The target was a DUF4304 domain-containing protein from Bacillota: MELNKTEEMAMKIIRELRGHMKNKIGSSEINNVVDDNNHRAFSINFQAYNYFCILLNYDRGRIGCSIQYGEKSFIGLENSQKWYEQADFDIFCKELQEQLELRIPDKFLEANGWK

The starting binder was a nanobody, numbered sequentially along its chain: QVQLQESGGGLVQAGGSLRLSCAASGYLGGILSMGWYRQAPGKEREFVAAIFDDGIKLYADSVKGRFTISRDNAKNTVYLQMNSLKPEDTAVYYCAARQRIGYRTTDYWGQGTQVTVSS

Predicted complex (target, then binder):
């Protein structure tokens, strides 16, 4: 089972996210892979905090997250748009967690041991 | 050594569903991934779906939203639920596994199971 370079990048990214965020990330899927000479892109769908479905998009060096609340309905997250080659993944994950936790009731976070 | 046995193939009308199973046996330590490939007559074998040892799933664009891969660890079996089948899904479907022991990785393949989707 041999992965192309774009699929390998997507696997690395989701595994780094899971390494930083631990049990805050649930089921994860990689899809919409484009592996062309001038166009590398993919999407990662994952459950976050047992509360949200998150779409992470990578497209030609830009990486960003949005909350999916319908089949084609999304809310973009502030400060989630980064150039991947320049991103510090510790900072990226910290900012992602802050943005998501602002949208989750404190009692829910406390009940799951995240606050 | 890993041995893979597919089952569940057959003939189905377009729009129908099939569920493929792949049972793994032998020494299963170090399995990194299991998944499905398919090969239609006159075409190269192409990736369909995979599930990795940590549960991450990967789908080919052509099957996203129609096929679902899953795993039953107690039975060492991986499933491919195929819904909304189209004639272009007609192929021999192969189960594959990648195993790492030390520095060596080995790919294992099943014998394949025929899926035929009639229009």
């Amino acid at each position: 089972m041999e992965l192309n370079k774009t699929e390998e990048m997507a696997m690395k990214i989701i595994r780094e996210l899971r390494g930083h965020m631990k049990n805050k990330i649930g089921s994860s899927e990689i899809n919409n892979v484009v592996d062309d000479n001038n166009h590398r892109a993919f999407s990662i769908n994952f459950q976050a905090y047992n509360y949200f479905c998150i779409l992470l998009n990578y497209d030609r060096g830009r990486i960003g997250c949005s909350i999916q609340y319908g089949e084609k309905s999304f809310i973009g997250l502030e400060n989630s748009q980064k150039w991947y080659e320049q991103a510090d993944f510790d900072i990226f994950c910290k900012e992602l967690q802050e943005q998501l936790e602002l949208r989750i009731p404190d009692k829910f976070l406390e009940a799951n041991g995240w606050k | 050594q890993v041995q893979l046995q597919e089952s569940g193939g057959g003939l189905v009308q377009a729009g129908g569903s099939l569920r493929l199973s792949c049972a793994a046996s032998g020494y299963l330590g170090g399995i990194l991934s299991m998944g499905w490939y398919r090969q239609a007559p006159g075409k190269e074998r192409e990736f369909v779906a995979a599930i990795f040892d940590d549960g991450i799933k990967l789908y080919a664009d052509s099957v996203k939203g129609r096929f679902t891969i899953s795993r039953d660890n107690a039975k060492n079996t991986v499933y491919l639920q195929m819904n909304s089948l189209k004639p272009e899904d007609t192929a021999v479907y192969y189960c594959a596994a990648r195993q790492r022991i030390g520095y060596r990785t080995t790919d294992y393949w099943g014998q394949g199971t025929q899926v035929t989707v009639s229009s």

Every structure and outcome described here came from computational prediction rather than measurement.

The first variant changed the binder's Met34 to Ile and Ile56 to Tyr. Met34, in CDR1, only grazed target Met1, while Ile56, in CDR2, nestled against target Met11, Ile14, Arg18 and Ile30. Predicted affinity fell far below that of the starting design, which remained the current lead. No reliable binding pose emerged. Tyrosine may have been too bulky for the space around position 56, although either mutation could have been responsible.

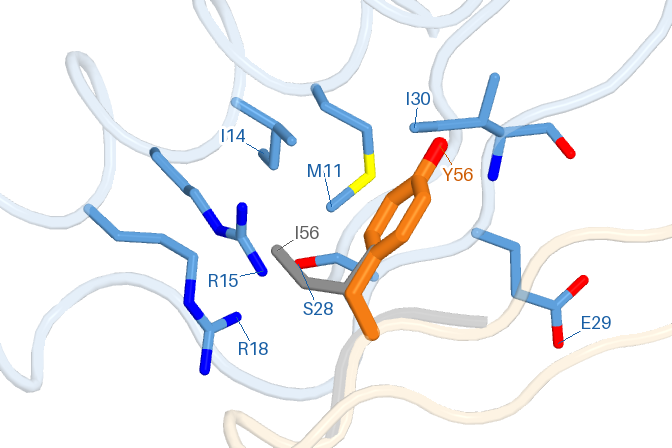
Ile56 to Tyr, laid onto the earlier pose, with the old side chain gray, the new one orange and target residues, including Met11, Ile14 and Ile30, blue. Dashes in these pictures mark polar contacts in a single prediction; the text follows the consensus of the predictions, so the two can differ.

Phe52 to Leu was paired with Ile56 to Leu, both in CDR2. Phe52 had rested on target Leu3 and Met11, sharing the latter with binder Ile56. The predicted outcome was a large loss of binding, and the nanobody could not be placed with confidence. Both positions stayed hydrophobic, which suggested that side-chain shape mattered too.

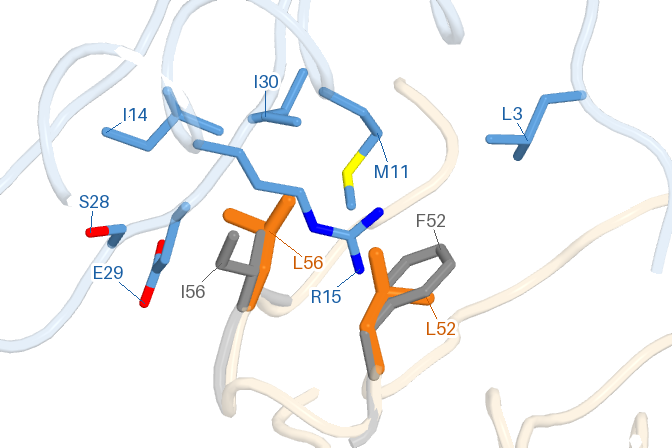
Phe52 to Leu and Ile56 to Leu, overlaid on the earlier pose near target Leu3, Met11 and Ile30.

Next came Tyr59 to Asp in CDR2 and Ala96 to Glu in CDR3. Tyr59 had lain against target Glu29, and Ala96 had brushed target Met1. With these mutations, the binder was expected to bind far less tightly. There was no dependable pose to inspect, but placing a negative charge beside target Glu29 plausibly traded packing for repulsion.

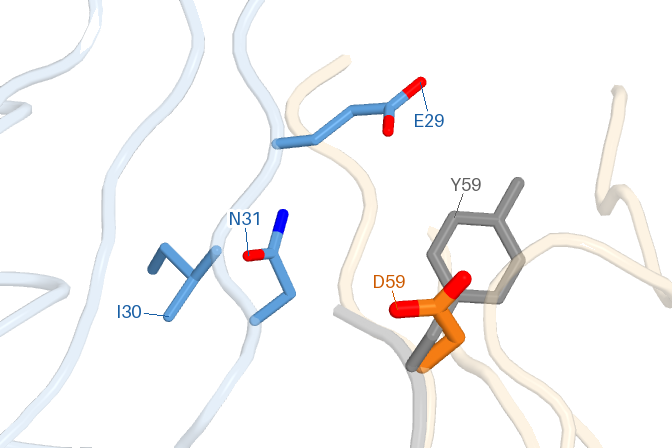
Tyr59 to Asp, placed on the earlier pose beside target Glu29, Ile30 and Asn31.

Another variant combined Ser33 to Phe in CDR1 with Lys57 to Phe in CDR2. Ser33 had touched target Met1; Lys57 had leaned on target Glu29 and made backbone hydrogen bonds with target Ser28 and Ile30. The variant was predicted to bind less strongly than the current lead. Both phenylalanines kept those contacts, while other binder contacts around target Met1 were reshuffled. Losing the positive charge next to target Glu29 was one possible cost.

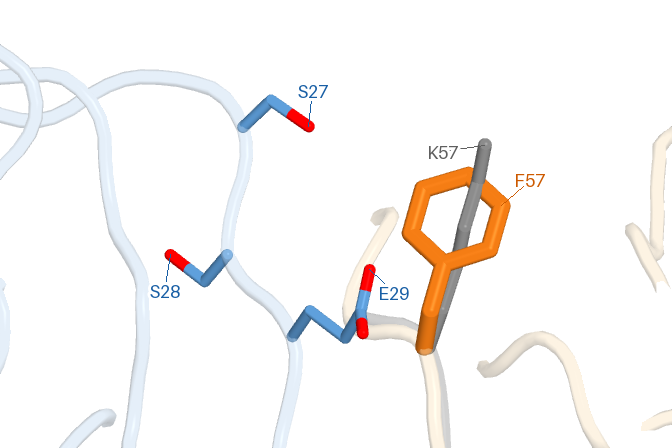
Lys57 to Phe, with target Ser27, Ser28 and Glu29.

Met34 to Tyr and Gly35 to Leu altered neighbouring CDR1 residues that had scarcely reached target Met1. The prediction: a worse binder. Leu35 now pressed on that methionine, but binder Ala50 lost it, and Tyr34 had no consistent target contact. The larger side chains may have disturbed the nanobody's own packing.

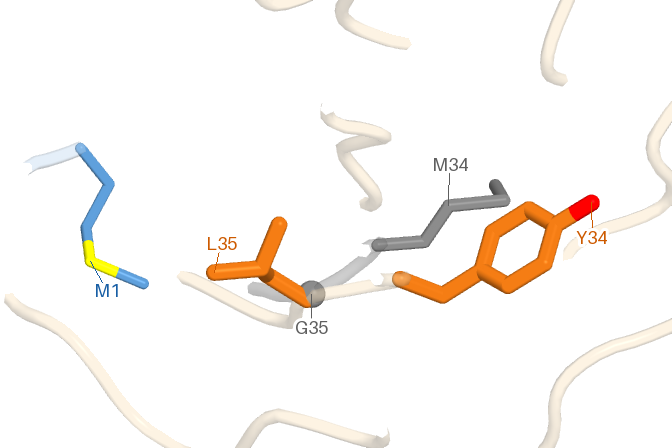
Met34 to Tyr and Gly35 to Leu, with target Met1.

Ser33 to Arg was tried with Leu58 to Val. Ser33 had contacted target Met1, and Leu58, in CDR2, had sat against target Glu7 and Ile30. With both in place, the complex was predicted to be much less stable, and its geometry was uncertain. The shorter valine may have left a gap beside target Ile30, but its effect could not be separated from the arginine's.

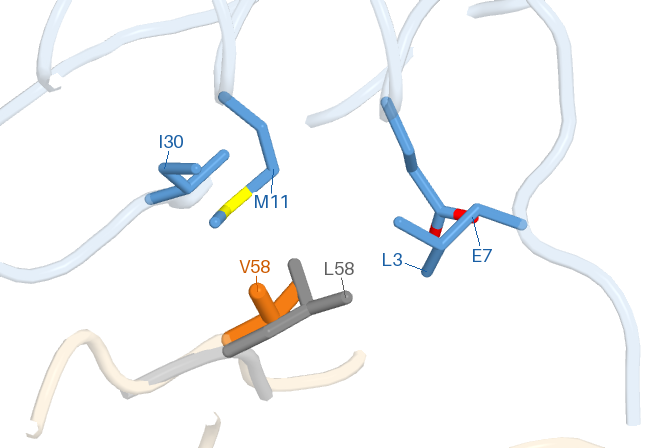
Leu58 to Val, among target Leu3, Glu7, Met11 and Ile30.

Leu58 to Phe revisited the contact with target Glu7 and Ile30, this time alongside Arg98 to Glu. In CDR3, Arg98 had packed against target Met1 and hydrogen-bonded to its backbone. Computed affinity dropped sharply relative to the current lead. No trustworthy pose was found. Reversing the charge at position 98 was a reasonable suspect, since the target's N-terminal stretch is rich in glutamates.

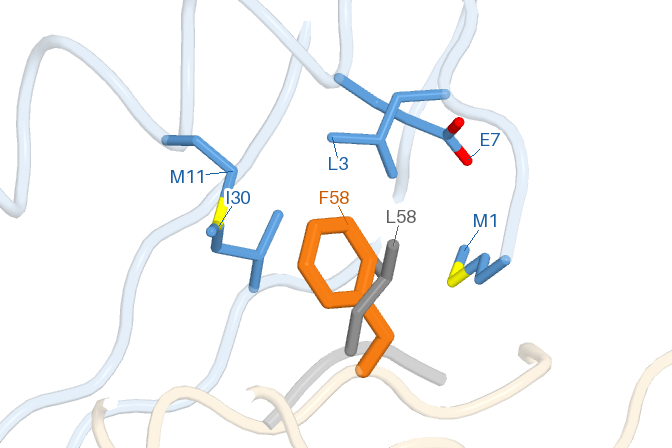
Leu58 to Phe, with target residues including Glu7, Met11 and Ile30.

Phe52 to Ile and Ile56 to Val shrank the two binder side chains that shared target Met11. The modelled outcome was a loss of binding. Ile52 still reached target Leu3 and Met11, whereas Val56 exchanged target Arg18 for Ser28. Binder Asp54 also lost its salt bridge to target Arg15. Thinner packing and the missing charge pair could both have contributed.

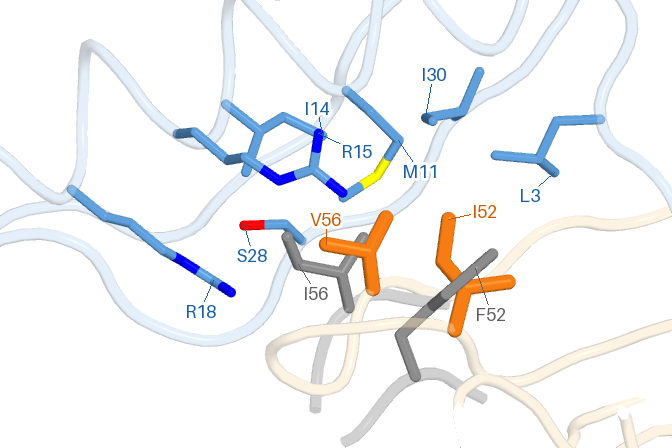
Phe52 to Ile and Ile56 to Val, near target Met11, Ile14, Arg15 and Ile30.

Ser33 to Tyr and Phe52 to Tyr replaced one residue touching target Met1 and another touching target Leu3 and Met11. With the two tyrosines, the binder was expected to bind less tightly. The old packing at both positions persisted, Tyr33 added a hydrogen bond to the backbone of target Met1, and binder Ala96 replaced Ala50 against that methionine. These contacts did not explain the decline.

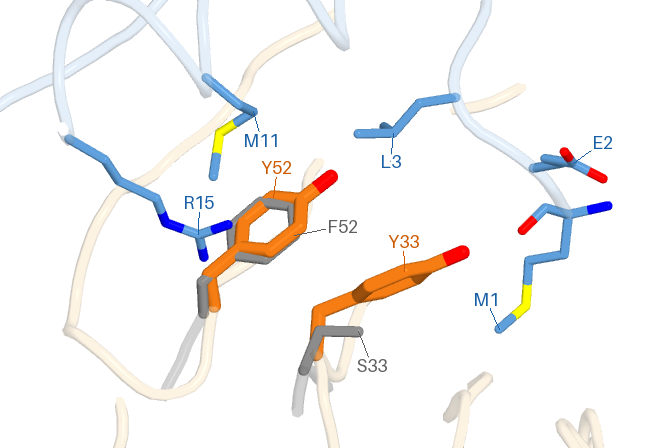
Ser33 to Tyr and Phe52 to Tyr, beside target Met1, Leu3 and Met11.

Ile56 to Thr was combined with Lys57 to Arg. Ile56 had spanned target Met11, Ile14 and Arg18 on a helix and Ile30 on a strand, while Lys57 had run along that strand beside target Glu29. This variant was predicted to bind more strongly and became the current lead. Thr56 hydrogen-bonded to target Ser28, and Arg57 kept the backbone pairing while forming a salt bridge with target Glu29. Binder Asp54 switched its salt bridge from target Arg15 to Arg18. A better polar match with the strand probably helped.

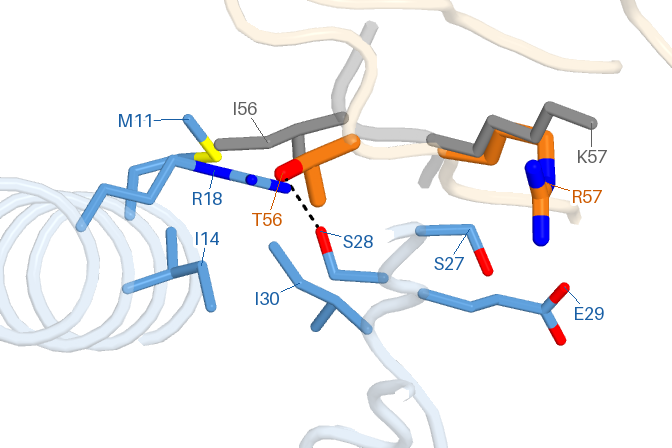
Ile56 to Thr and Lys57 to Arg, with target Met11, Ser28, Glu29 and Ile30.

On this new background, Thr56 to Ile was paired with Tyr103 to Ser. Thr56 had touched target Met11, Ser28 and Ile30, while Tyr103, in CDR3, had no lasting target contact. Predicted affinity was about the same, and the current lead stayed. Ile56 gave up the hydrogen bond but covered more of the helix, and binder Asp54 returned to target Arg15. If position 103 was indeed a bystander, Arg57 likely accounted for most of the preceding gain.

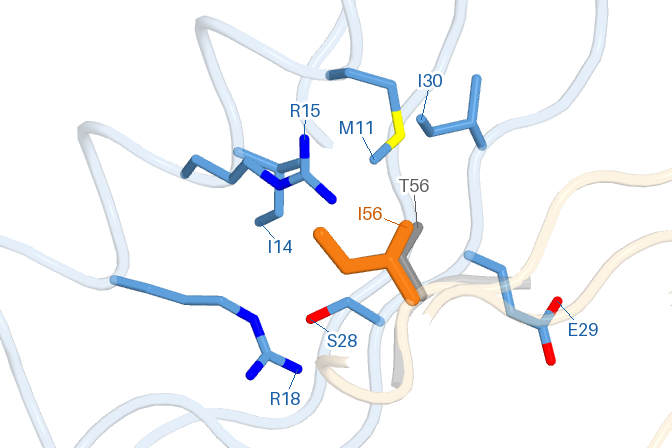
Thr56 to Ile, facing target Met11, Ile14, Arg18, Ser28 and Ile30.

Arg57 to Val and Arg98 to Lys replaced two arginines, the first bridged to target Glu29 and the second now resting on target Glu2. Carrying both mutations, the complex was computed to be far less stable. Val57 preserved the backbone hydrogen bonds but could not form the salt bridge, and Lys98 engaged target Met1 instead. The lost bridge was a likely cause, although the change at position 98 could also have mattered.

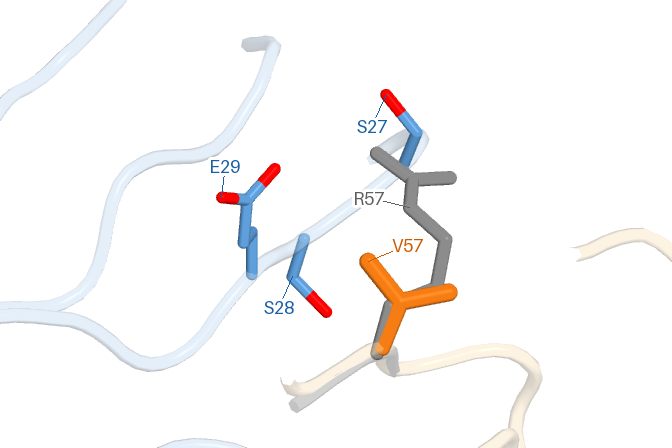
Arg57 to Val, alongside target Ser27, Ser28 and Glu29.

Thr56 to Tyr and Tyr59 to Glu changed the residues that had hydrogen-bonded to target Ser28 and packed against target Glu29, respectively. Predicted affinity was greatly diminished, and no convincing pose remained. As in the earlier variants with tyrosine at 56 or an acid at 59, crowding and charge repulsion were plausible explanations, but neither was tested alone.

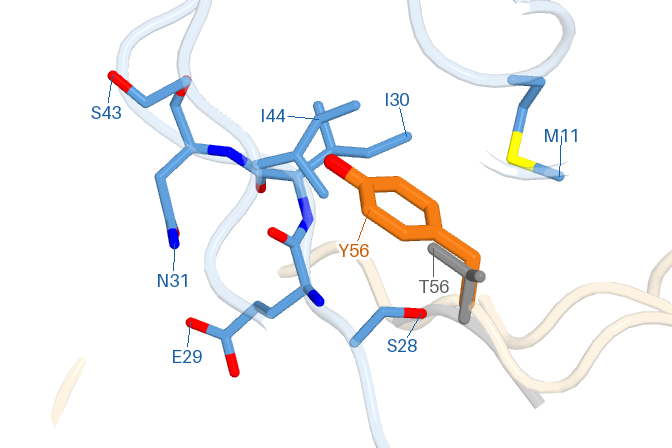
Thr56 to Tyr, superimposed on the earlier pose near target Met11, Ser28, Glu29 and Ile30.

Leu32 to Asp came together with Phe52 to Met. Leu32, in CDR1, had made no regular contact, and Phe52 had covered target Leu3 and Met11. The predicted outcome was a gain in binding, so both mutations were carried into the current lead. Asp32 hydrogen-bonded through its backbone to target Arg15, and Met52 lay along target Met11, Ile14 and Arg15. Binder Arg98 also gained a salt bridge with target Glu8. Flexible, unbranched methionine may have followed the helix better than rings or branched side chains, though the credit belonged to the pair.

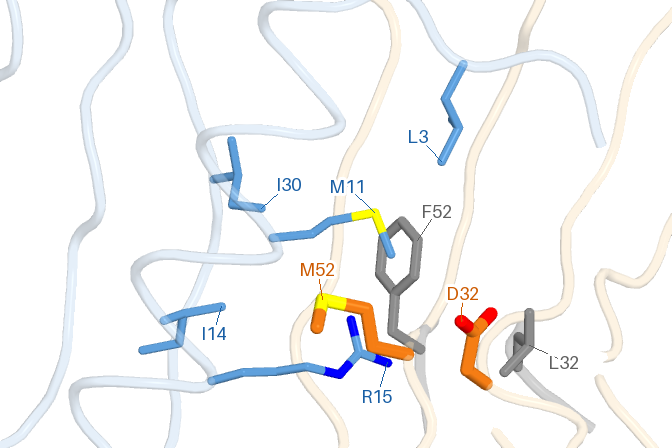
Leu32 to Asp and Phe52 to Met, with target Leu3, Met11, Ile14 and Arg15.

Ser33 to Arg and Leu58 to Phe were then tried together. Ser33 still touched target Met1, and Leu58 target Glu7 and Ile30. The binder was expected to bind about as tightly, and the current lead was kept. Arg33 added contact with target Leu3 and Phe58 with target Met11, but binder Asp32 and Tyr37 lost hydrogen bonds, perhaps cancelling any benefit. Both mutations had earlier appeared in large predicted losses, a reminder that partners and background matter.

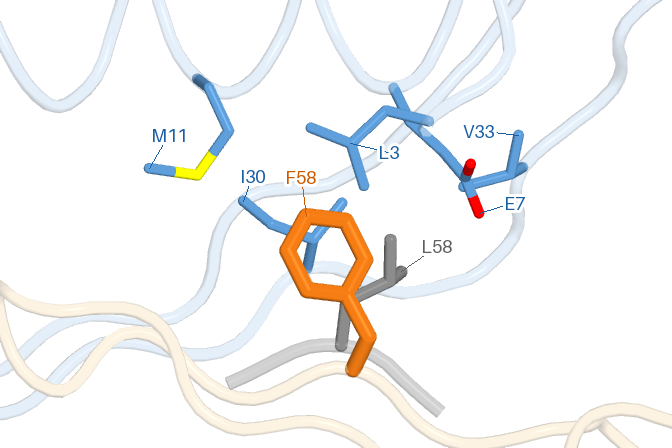
Leu58 to Phe, amid target Glu7, Met11, Ile30 and Val33.

Met34 to Tyr returned with Asp107 to Met. Met34 had only skimmed target Met1, whereas Asp107, in CDR3, had packed against it and hydrogen-bonded to its backbone. The resulting complex was predicted to be more weakly bound than that of the current lead. The pose shifted: Met107 touched target Met1 without the hydrogen bond, and Tyr34 found no stable partner. Binder Asp32 and Met52 both lost target Arg15, and Met52 also lost target Ile14, so a looser hold on the helix was a likely cost.

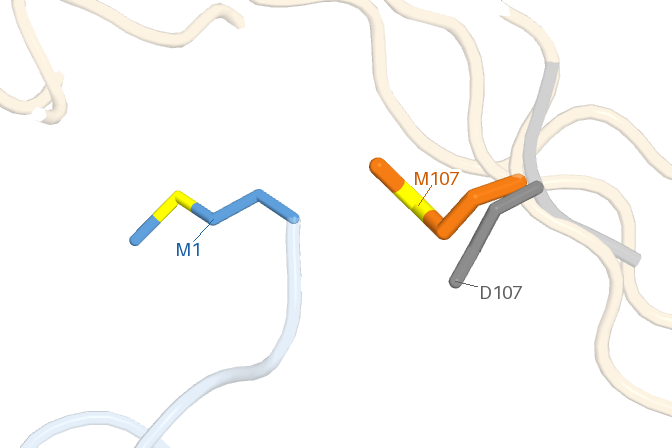
Asp107 to Met beside target Met1, with the old binder laid onto the new pose.

Leu58 to Ile was paired with Asp107 to Pro. Leu58 had contacted target Glu7 and Ile30, and Asp107 had held target Met1. The prediction: a better binder, which became the current lead. In a shifted pose, Ile58 packed against target Met11 and Ile30, and Pro107 made no persistent target contact. Binder Ser33 reached target Met11, and the binder's framework Tyr37 left target Met1 and Glu2 to hydrogen-bond with Glu7, although binder Arg57 lost its backbone bond to target Ser28. Together, the mutations may have favored a seat on the helix over one on the presumably mobile chain end.

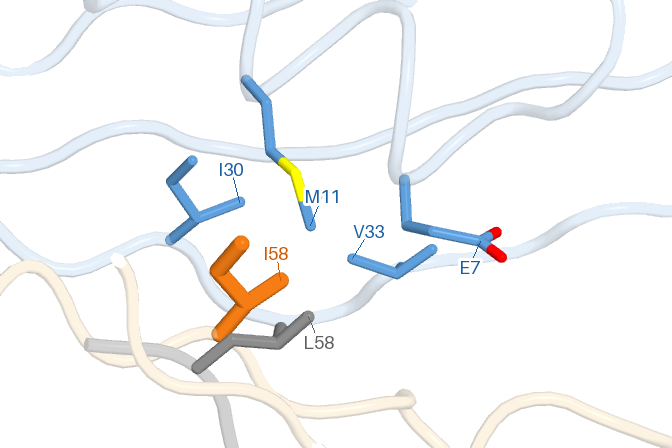
Leu58 to Ile, with target Glu7, Met11, Ile30 and Val33.

That variant was the best overall, predicted to bind far better than the starting design through a confidently modelled interface. It carried Leu32 to Asp, Phe52 to Met, Ile56 to Thr, Lys57 to Arg, Leu58 to Ile and Asp107 to Pro.

Its sequence was: QVQLQESGGGLVQAGGSLRLSCAASGYLGGIDSMGWYRQAPGKEREFVAAIMDDGTRIYADSVKGRFTISRDNAKNTVYLQMNSLKPEDTAVYYCAARQRIGYRTTPYWGQGTQVTVSS

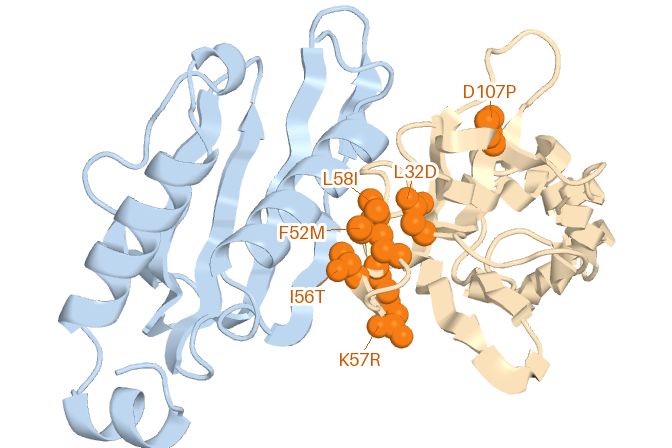
The whole final complex, with the target pale blue, the binder pale orange and the side chains that differ from the start as orange spheres.

The predictions favored a binder that held the target's helix and neighbouring strand together, chiefly through CDR2. The hydrophobic patch of target Met11, Ile14 and Ile30 suited medium-sized side chains, with Met at binder position 52, Ile at 58, and Thr or Ile at 56. Along the strand and the residues following it, binder Arg57, Tyr59 and Asp61 made backbone hydrogen bonds, while the binder's framework Tyr37 and Phe47 met target Glu7.

Around that core, the predictions favored complementary charges: binder Asp32 and Asp53 against target Arg15, binder Asp54 against target Arg18, and binder Arg98 against target Glu8. Arginine was also preferred at 57, although its salt bridge with target Glu29 was absent from the final pose.

Because mutations came in pairs, the warnings were provisional. The predictions disfavored variants with Tyr or Leu at binder position 56, an acid at 59, a hydrophobic residue at 57, or a replacement for Met34 or Arg98. Extra contact with target Met1 brought no dependable benefit, and the most favored design relied instead on close packing and matched charges across the helix and strand.